# Designing an antibody Fv against a Vibrio DUF1840 protein

The target is a DUF1840 domain-containing protein from Vibrio: MLVIFSCKNHASVIMFGDIAQEMIRMMGHSGTVPSAILSPNIPEALEKLKSALENEKIQYLNNIETHEEDEGSEQPVSIFIRAYPLLELLNSAAEGECDVMWDTL

The starting Fv, numbered sequentially along each chain: VH: QVQLVQSGAEVKKPGASVKVSCKAFGYTFTRHVIHWVRQAPGQGLEWVGWIGIKKPKTNYAQKFQGRVTMTRDTSISTAYMELSRLRSDDTAVYYCARDRTSDDPEEIWGQGTMVTVSS VL: DIQMTQSPSSVSASVGDRVTIACRASESILTSVNWYQQRPGKAPQLLIYAASNLQSGVPSRFSGSGSGTDFTLTINSLQPEDFATYYCQQEYDLSLTFGGGTKLEIK

A model of the two together, with the target as the first chain:
């Protein structure tokens, strides 16, 4: 499943549904597709997503040590990288006081 | 009965184009994405691209960028993949596949279309 | 693009054996891995989605595990119909990629 996130003042963001639904739940939403978060609630959803992603990053880094053989490697934490376009969209929506909607593609 | 039915086998010369069709039955065509995947004889699976049906966005594998075009006609529930400037290493079976959604959790594949490119 | 390195490329086993197939992603993809079975002359079939979830109708002898970069498909008590080629596939990035495949042959 592919999910598209839309906000009036930002380019749309597309994700595969498993990742998208995880991030929707991290925002404090049920994970229902299609759905929306109204503009007054966007700041809280953004902070919930940031906090949840930080916790996932910490857990990932703790686990990778048992499988990491490359000393001095600067492997990016891909969860933050993949989430970054959605974080930008939510930040833009918070600043512009716009609703955020998502649907299947 | 949910299914995807693809057009028949094609034989093409190098430099030609091919357009493969994929007709959907038994489900709401606009609720799903269609993927195109190919497999050369004796080789592994290779993703070609996807097309969103409700919102007609596309994404193509880098190696096909500029040679592949994916379209759809919602009035006849049909997706298309066109590959241009064919060469012998484009010889493959081309599959269309419908993605899973929360409401329709099954992935459905077409039967495949053999495209043979030979001099 | 995210590269998926699958090992082994082939395996020879007997009915009743346990088989494990590995897949490694070039970067962390959380659990965004699917596993496919392809029998000769047939379209691929989804076995496992999101690393560990069995697709409806898939026998319970199939299981998947892993997160981050390392993933496994395990077949417990191999059956005659399980002799096929198996592919991992990532769908973390919008540009999907498959592993090279693992051909499972009868010994």
């Amino acid at each position: 499943m592919l999910v598209i996130f839309s906000c009036k003042n930002h380019a749309s963001v597309i994700m595969f549904g498993d990742i998208a639904q995880e991030m929707i739940r991290m925002m404090g939403h049920s994970g229902t597709v299609p759905s929306a978060i109204l503009s007054p609630n966007i700041p809280e959803a953004l902070e919930k997503l940031k906090s949840a992603l930080e916790n996932e990053k910490i857990q990932y880094l703790n686990n990778i040590e048992t499988h990491e053989e490359d000393e001095g490697s600067e492997q990016p934490v891909s969860i933050f990288i993949r989430a970054y376009p959605l974080l930008e969209l939510l930040n833009s929506a918070a600043e512009g006081e716009c609703d955020v909607m998502w649907d299947t593609l | 009965q949910v299914q995807l039915v693809q057009s028949g086998a094609e034989v093409k010369k190098p430099g030609a184009s091919v357009k493969v069709s994929c007709k959907a039955f038994g489900y709401t065509f606009t609720r799903h994405v269609i993927h195109w995947v190919r497999q050369a004889p004796g080789q592994g699976l290779e993703w070609v691209g996807w097309i969103g049906i409700k919102k007609p966005k596309t994404n193509y594998a880098q190696k096909f960028q500029g040679r592949v075009t994916m379209t759809r006609d919602t009035s006849i529930s049909t997706a298309y993949m066109e590959l241009s400037r064919l060469r012998s290493d484009d010889t493959a079976v081309y599959y269309c596949a419908r993605d899973r959604t929360s409401d329709d959790p099954e992935e459905i594949w077409g039967q495949g279309t053999m495209v043979t490119v030979s001099s | 693009d995210i590269q998926m390195t699958q090992s082994p490329s082939s395996v020879s086993a007997s009915v009743g054996d346990r088989v494990t197939i590995a897949c490694r992603a070039s970067e962390s993809i959380l659990t965004s891995v699917n596993w496919y079975q392809q029998r000769p002359g047939k379209a691929p079939q989804l076995l496992i989605y999101a690393a560990s979830n069995l697709q409806s109708g898939v026998p319970s002898r199939f299981s998947g595990s892993g997160s981050g970069t390392d993933f496994t498909l395990t077949i417990n008590s191999l059956q005659p119909e399980d002799f096929a080629t198996y592919y991992c596939q990532q769908e973390y990035d919008l540009s999907l990629t498959f592993g090279g495949g693992t051909k499972l042959e009868i010994k």

All structures and binding changes here are computed predictions, not laboratory measurements.

## The heavy and light loops

Design 1. Heavy Asp99 rests against target Met1 and hydrogen-bonds to its backbone. Is heavy D99F better, worse or the same for binding as the starting Fv, our reference until a design improves on it?

Prediction: Worse. No reliable binding pose emerges. Phenylalanine's side chain cannot make that hydrogen bond, which may explain the loss.

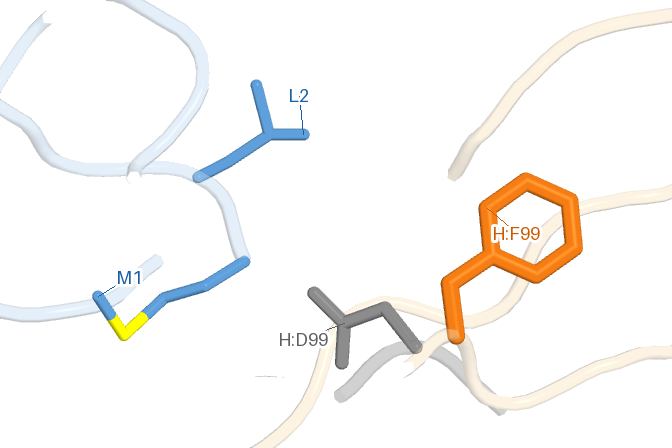
Heavy D99F laid onto the reference pose, with the old side chain gray, the new one orange, and target Met1 and Leu2 blue. In every panel, a dashed line is a polar contact in that particular model; the text counts only contacts that most of the models share.

Design 2. Light Glu91 touches target Phe16 and lies near the similarly charged Asp18; light Leu94 covers target Ile14, Met15 and Phe16. Do light E91D and L94Y together strengthen, weaken or preserve binding?

Prediction: They weaken it. The pose is uncertain, and neither mutation can be blamed separately.

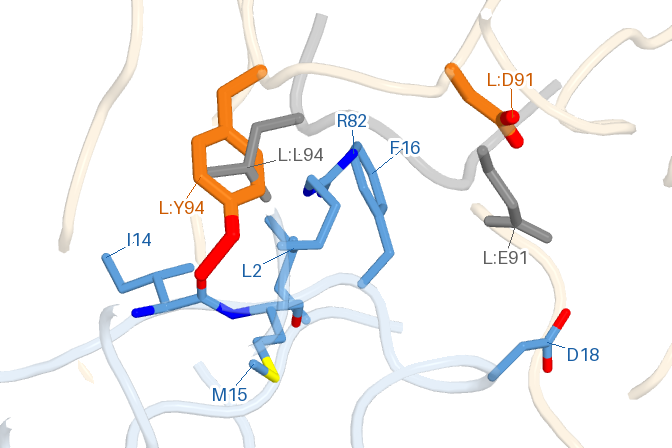
Light E91D and L94Y, with target Ile14, Met15, Phe16 and Asp18.

Design 3. Heavy Gly52 just brushes target Leu105. Could heavy G52M cost the binder some grip?

Prediction: Yes, the grip loosens. The Fv cannot be placed confidently; methionine may need more room than glycine leaves.

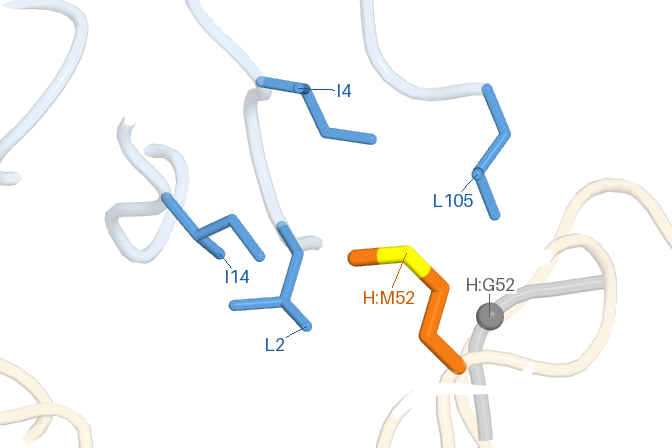
Heavy G52M, with target Leu2, Ile4, Ile14 and Leu105.

Design 4. Light Tyr92 lies against target Ile19, Ser78 and Arg82, hydrogen-bonding to the Ser78 backbone. Is light Y92K better, worse or the same as the reference?

Prediction: Worse. The pose is unresolved, but lysine's positive charge might be repelled by target Arg82.

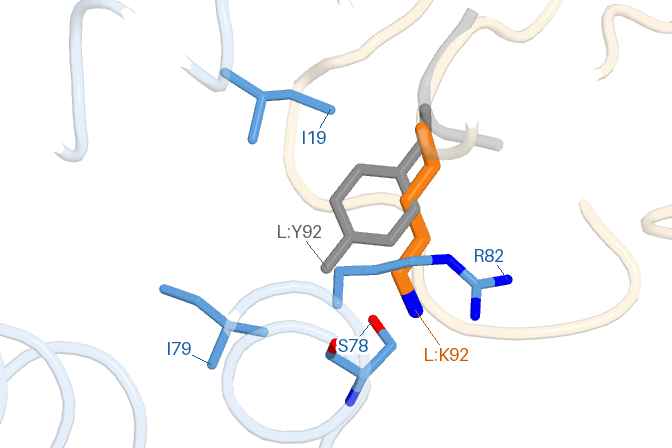
Light Y92K laid onto the reference pose, with target Ile19, Ser78, Ile79 and Arg82.

Design 5. Heavy Ser102 grazes target Met1 and Gln21. Does heavy S102P strengthen, weaken or preserve binding?

Prediction: It preserves binding and is not adopted. Proline settles against target Met1 while heavy Thr101 loses that contact, possibly an even trade.

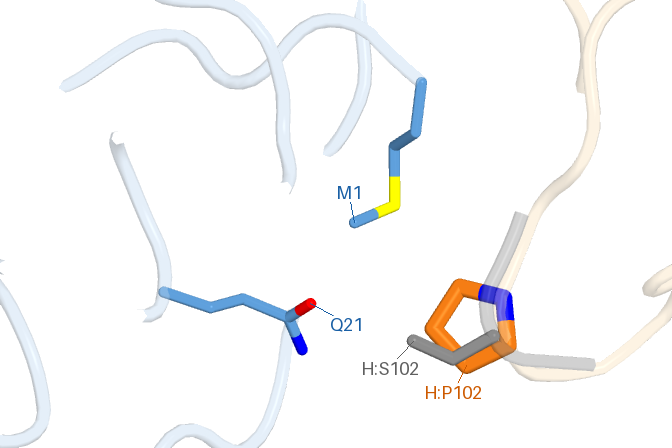
Heavy S102P, with target Met1 and Gln21.

Design 6. Could light Y92A, removing the ring that meets target Ile19, Ser78 and Arg82, cost some grip?

Prediction: No, the grip stays as before, and so does the reference. Alanine only skims target Ile19 and Arg82. The ring appears dispensable, suggesting that lysine's drawback is something it adds, such as charge.

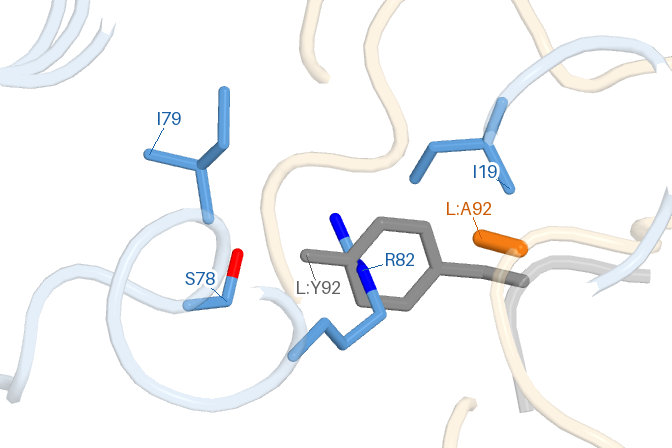
Light Y92A, with target Ile19, Ser78, Ile79 and Arg82.

## The target's chain ends and the interface rim

Design 7. Heavy Lys57 leans on target Ile14. Is heavy K57I better, worse or the same for binding?

Prediction: Better, and this becomes the reference. Isoleucine touches both Ile14 and Leu105 of the target, while light Leu30 gains contact with target Ser78. A nonpolar side chain probably suits this hydrophobic patch better than a charged one.

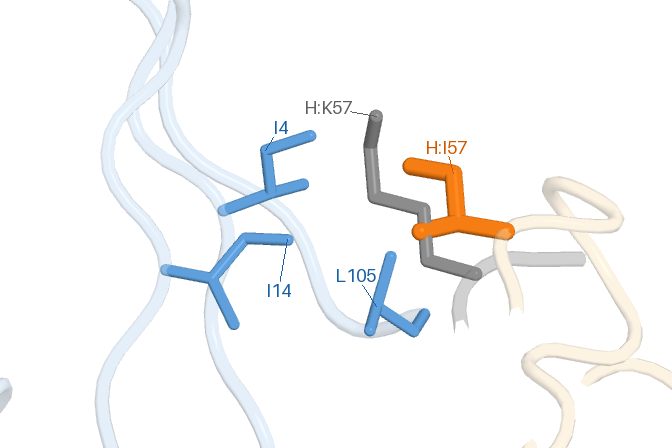
Heavy K57I, with target Ile4, Ile14 and Leu105.

Design 8. Heavy Asp99 now makes only faint contact with target Met1 and Leu2. Does heavy D99V strengthen, weaken or preserve binding?

Prediction: It weakens binding greatly, leaving no dependable pose. Such faint contacts do not explain so large a loss. Since both phenylalanine and valine fare poorly, aspartate's polarity may matter beside the target's N-terminus, or for the loop's own shape.

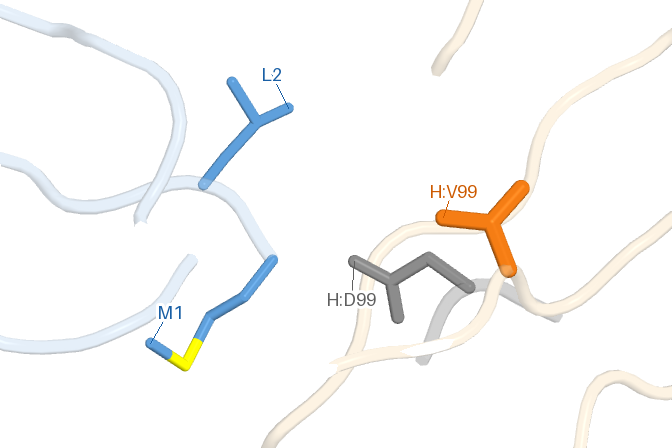
Heavy D99V laid onto the reference pose, with target Met1 and Leu2.

Design 9. Light Ser28 scarcely reaches target Ser78. Could light S28K cost some grip?

Prediction: No, the grip is about the same, and serine stays. Lysine hydrogen-bonds to target Tyr60, but a bond at the rim may do little more than replace one with water.

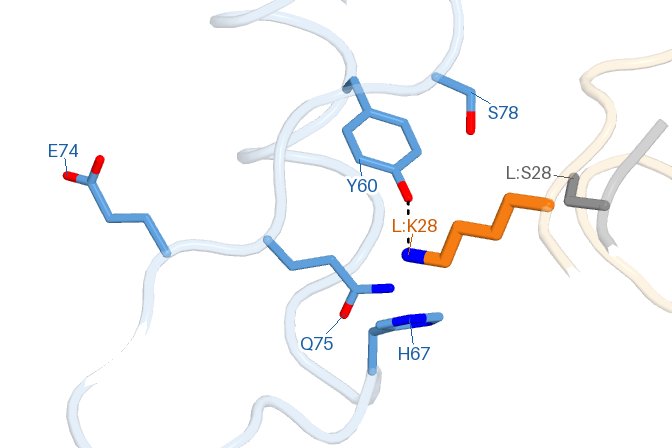
Light S28K, with target Tyr60, His67, Glu74, Gln75 and Ser78.

Design 10. Heavy Trp50 presses against target Leu2 and Leu105. Is heavy W50L better, worse or the same as the reference?

Prediction: Far worse, with no convincing pose. Leucine is hydrophobic too, but probably too small to span both ends of the target chain as the broad indole ring does.

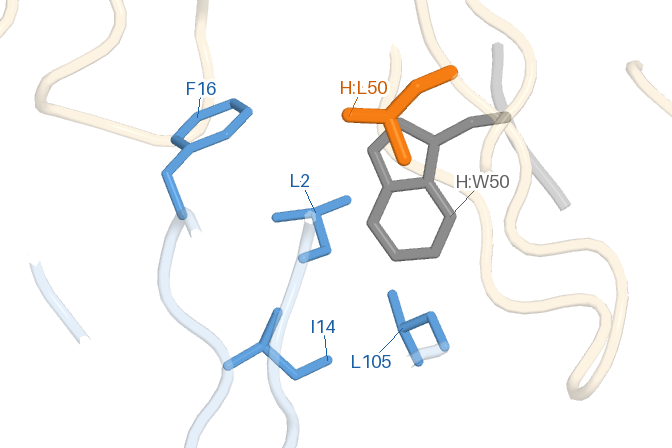
Heavy W50L, with target Leu2, Ile14, Phe16 and Leu105.

Design 11. Heavy Lys54 forms a salt bridge with target Asp103 and hydrogen bonds with target Thr104 and the Leu105 backbone. Does heavy K54R strengthen, weaken or preserve binding?

Prediction: It preserves binding; the reference keeps lysine. Arginine retains the salt bridge and bonds to the same residues, although light Leu30 leaves target Ser78. Either positive side chain seems to serve.

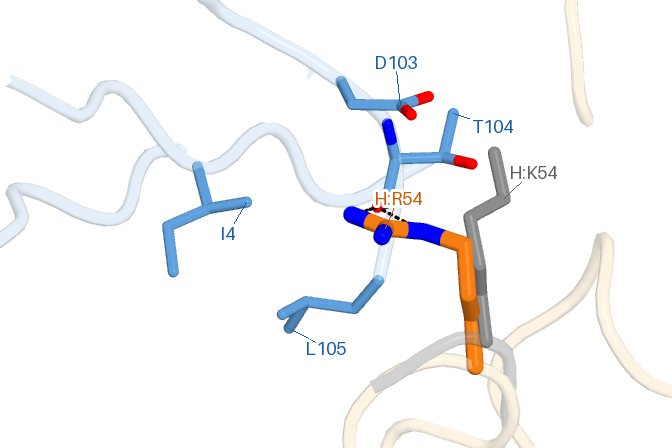
Heavy K54R, with target Ile4, Asp103, Thr104 and Leu105.

Design 12. Heavy Arg100 shares a backbone-to-backbone hydrogen bond with target Met1. Could heavy R100A cost some grip?

Prediction: Yes, the grip loosens. The bond survives, so the contacts do not explain this result.

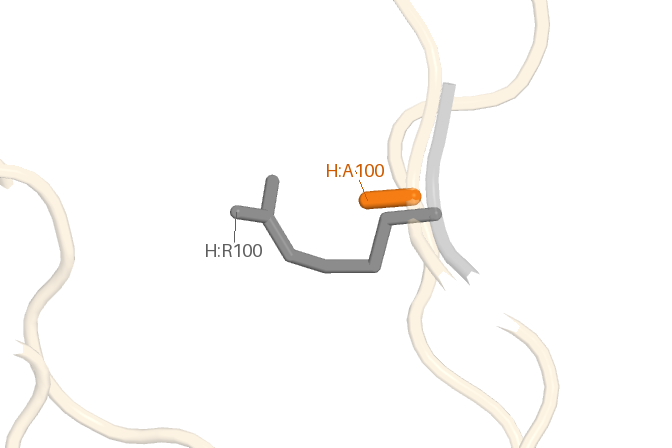
Heavy R100A, with no target residue close enough to draw.

## The light chain around target Phe16 and Asp18

Design 13. Light Ser32 brushes target Ile19, and light Ala50 just reaches target Asp18. Is light S32R with light A50K better, worse or the same for binding?

Prediction: Better, and both mutations join the reference. Each new side chain forms a salt bridge with target Asp18. Light Arg32 also lies against target Phe16, though near the positive Arg82. Heavy Ile57 loses contact with target Ile14, and light Tyr92 its bond to the target Ser78 backbone. The charge pairing plausibly outweighs these costs, but this design cannot divide the credit.

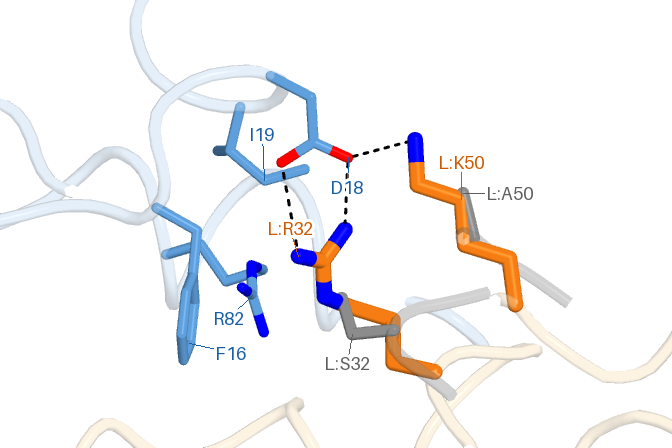
Light S32R and A50K, with target Phe16, Asp18, Ile19 and Arg82.

Design 14. Light Arg32 now engages target Phe16 and Asp18. Does light R32S, with light Lys50 retained, strengthen, weaken or preserve binding?

Prediction: It weakens binding. Serine makes no lasting contact, and light Lys50 also loses its salt bridge, although light Tyr92 gains contact with target Ser78. Arginine thus appears to contribute, perhaps partly by holding target Asp18 within the lysine's reach.

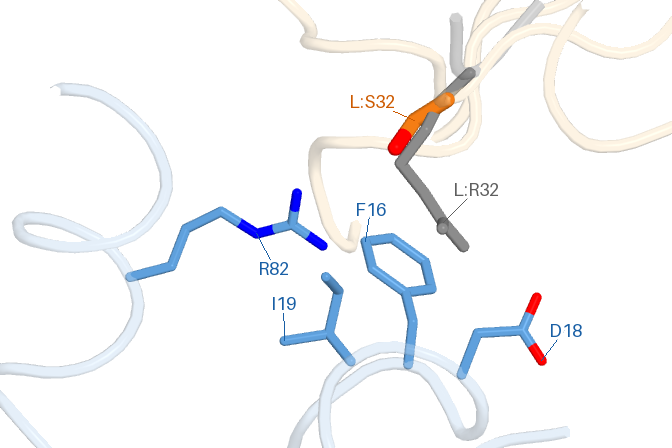
Light R32S, with target Phe16, Asp18, Ile19 and Arg82.

Design 15. Light Leu94 sits against target Ile14 and Phe16. Could light L94Y alone cost some grip?

Prediction: Yes, the grip loosens. Tyrosine touches target Leu2, Met15 and Phe16 and hydrogen-bonds to the Phe16 backbone. Other contacts appear too, but heavy Trp50, heavy Lys54 and light Leu96 lose theirs with target Ile14, Thr104 and Phe16, respectively. The larger ring may shift the whole fit.

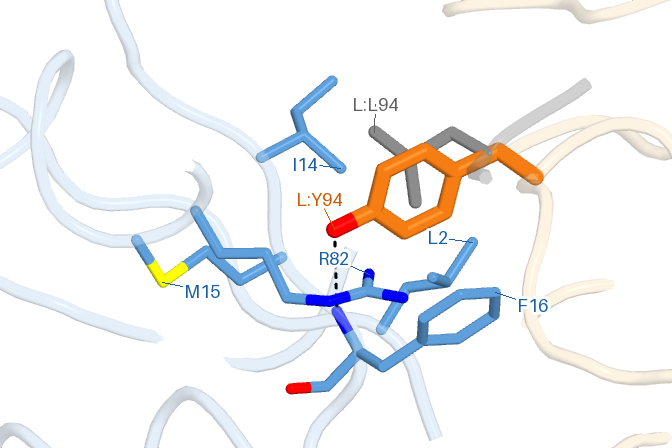
Light L94Y, with target Leu2, Ile14, Met15, Phe16 and Arg82.

## Target Met1 and the charged contacts

Design 16. Heavy Ser102 has no consistent target contact in this reference. Is heavy S102P better, worse or the same here?

Prediction: Better, and proline is carried forward. It again meets target Met1, this time without heavy Thr101 giving up its contact. That may explain the difference from design 5, and proline may also steady the loop. A mutation's value can depend on the changes already present.

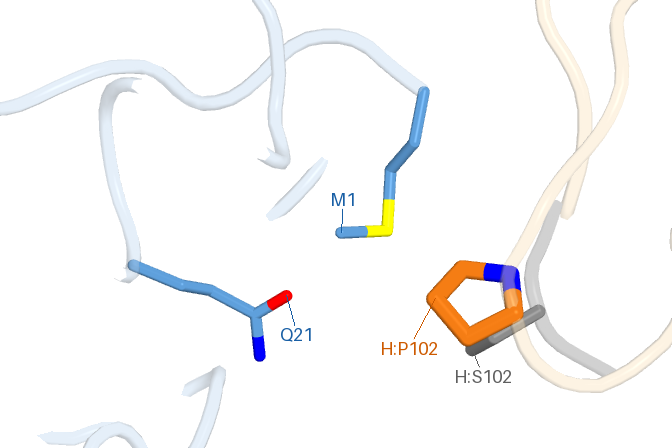
Heavy S102P, with target Met1 and Gln21.

Design 17. Heavy Asp99 hydrogen-bonds to the target Met1 backbone; light Arg32 touches target Phe16 and Ile19 and pairs with Asp18. Do heavy D99V and light R32E together strengthen, weaken or preserve binding?

Prediction: They weaken it greatly, and no trustworthy pose remains. Heavy D99V is already very costly alone in design 8. Glutamate may also repel target Asp18, but its share is unknown.

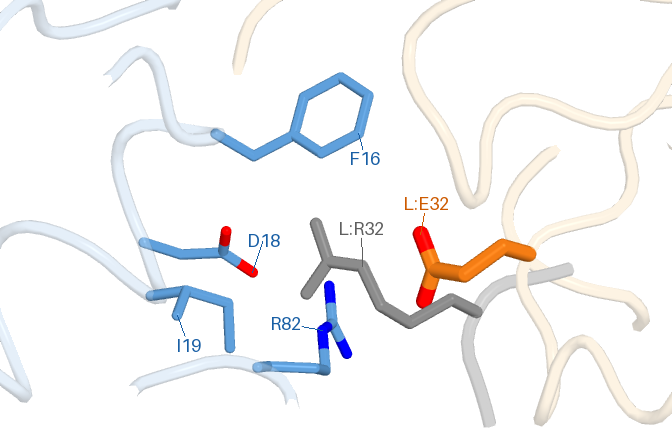
Light R32E, with target Phe16, Asp18, Ile19 and Arg82.

Design 18. Heavy Lys54 pairs with target Asp103 and hydrogen-bonds to Thr104. Could heavy K54V cost some grip?

Prediction: Yes, the grip loosens. Valine touches target Leu105 and shares a backbone hydrogen bond with it, but both earlier interactions vanish. Since arginine is tolerated, the missing positive charge is the likely cause.

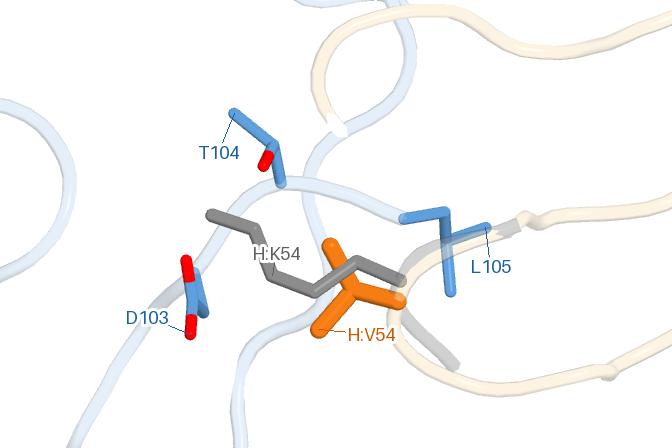
Heavy K54V, with target Asp103, Thr104 and Leu105.

## The whole interface

Design 16 is the best overall, carrying heavy K57I and S102P with light S32R and A50K. It is predicted to bind far better than the starting Fv, and its interface is modelled with confidence.

Its sequence: VH: QVQLVQSGAEVKKPGASVKVSCKAFGYTFTRHVIHWVRQAPGQGLEWVGWIGIKKPITNYAQKFQGRVTMTRDTSISTAYMELSRLRSDDTAVYYCARDRTPDDPEEIWGQGTMVTVSS VL: DIQMTQSPSSVSASVGDRVTIACRASESILTRVNWYQQRPGKAPQLLIYKASNLQSGVPSRFSGSGSGTDFTLTINSLQPEDFATYYCQQEYDLSLTFGGGTKLEIK

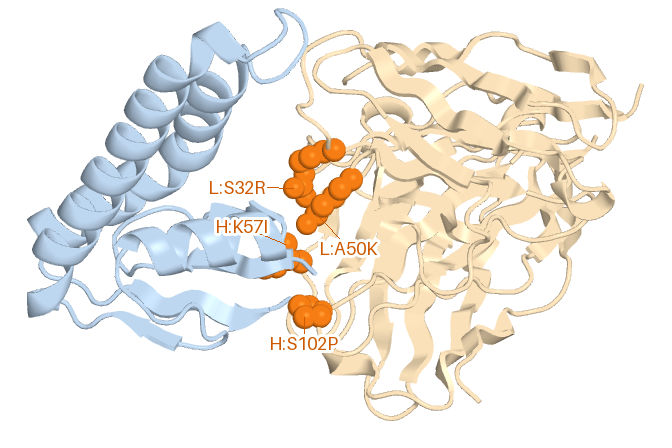
The final complex, with the target pale blue, the binder pale orange and side chains that differ from the start as orange spheres.

At the target's hydrophobic patch of Leu2, Ile14 and Leu105, the predictions favor a broad aromatic ring at heavy 50 and nonpolar isoleucine at heavy 57. Around target Met1, they favor heavy Asp99, Arg100 and, with the other changes present, Pro102. They also favor positive charges facing the target's aspartates: lysine or arginine at heavy 54 for target Asp103, and light Arg32, accompanied by light Lys50, for target Asp18.

The predictions disfavor hydrophobic replacements at heavy 99, leucine at heavy 50, loss of charge at heavy 54, and added bulk at heavy Gly52 or light Leu94. Light 28 tolerates lysine, whereas light 92, beside target Arg82, accepts alanine but fares worse with lysine.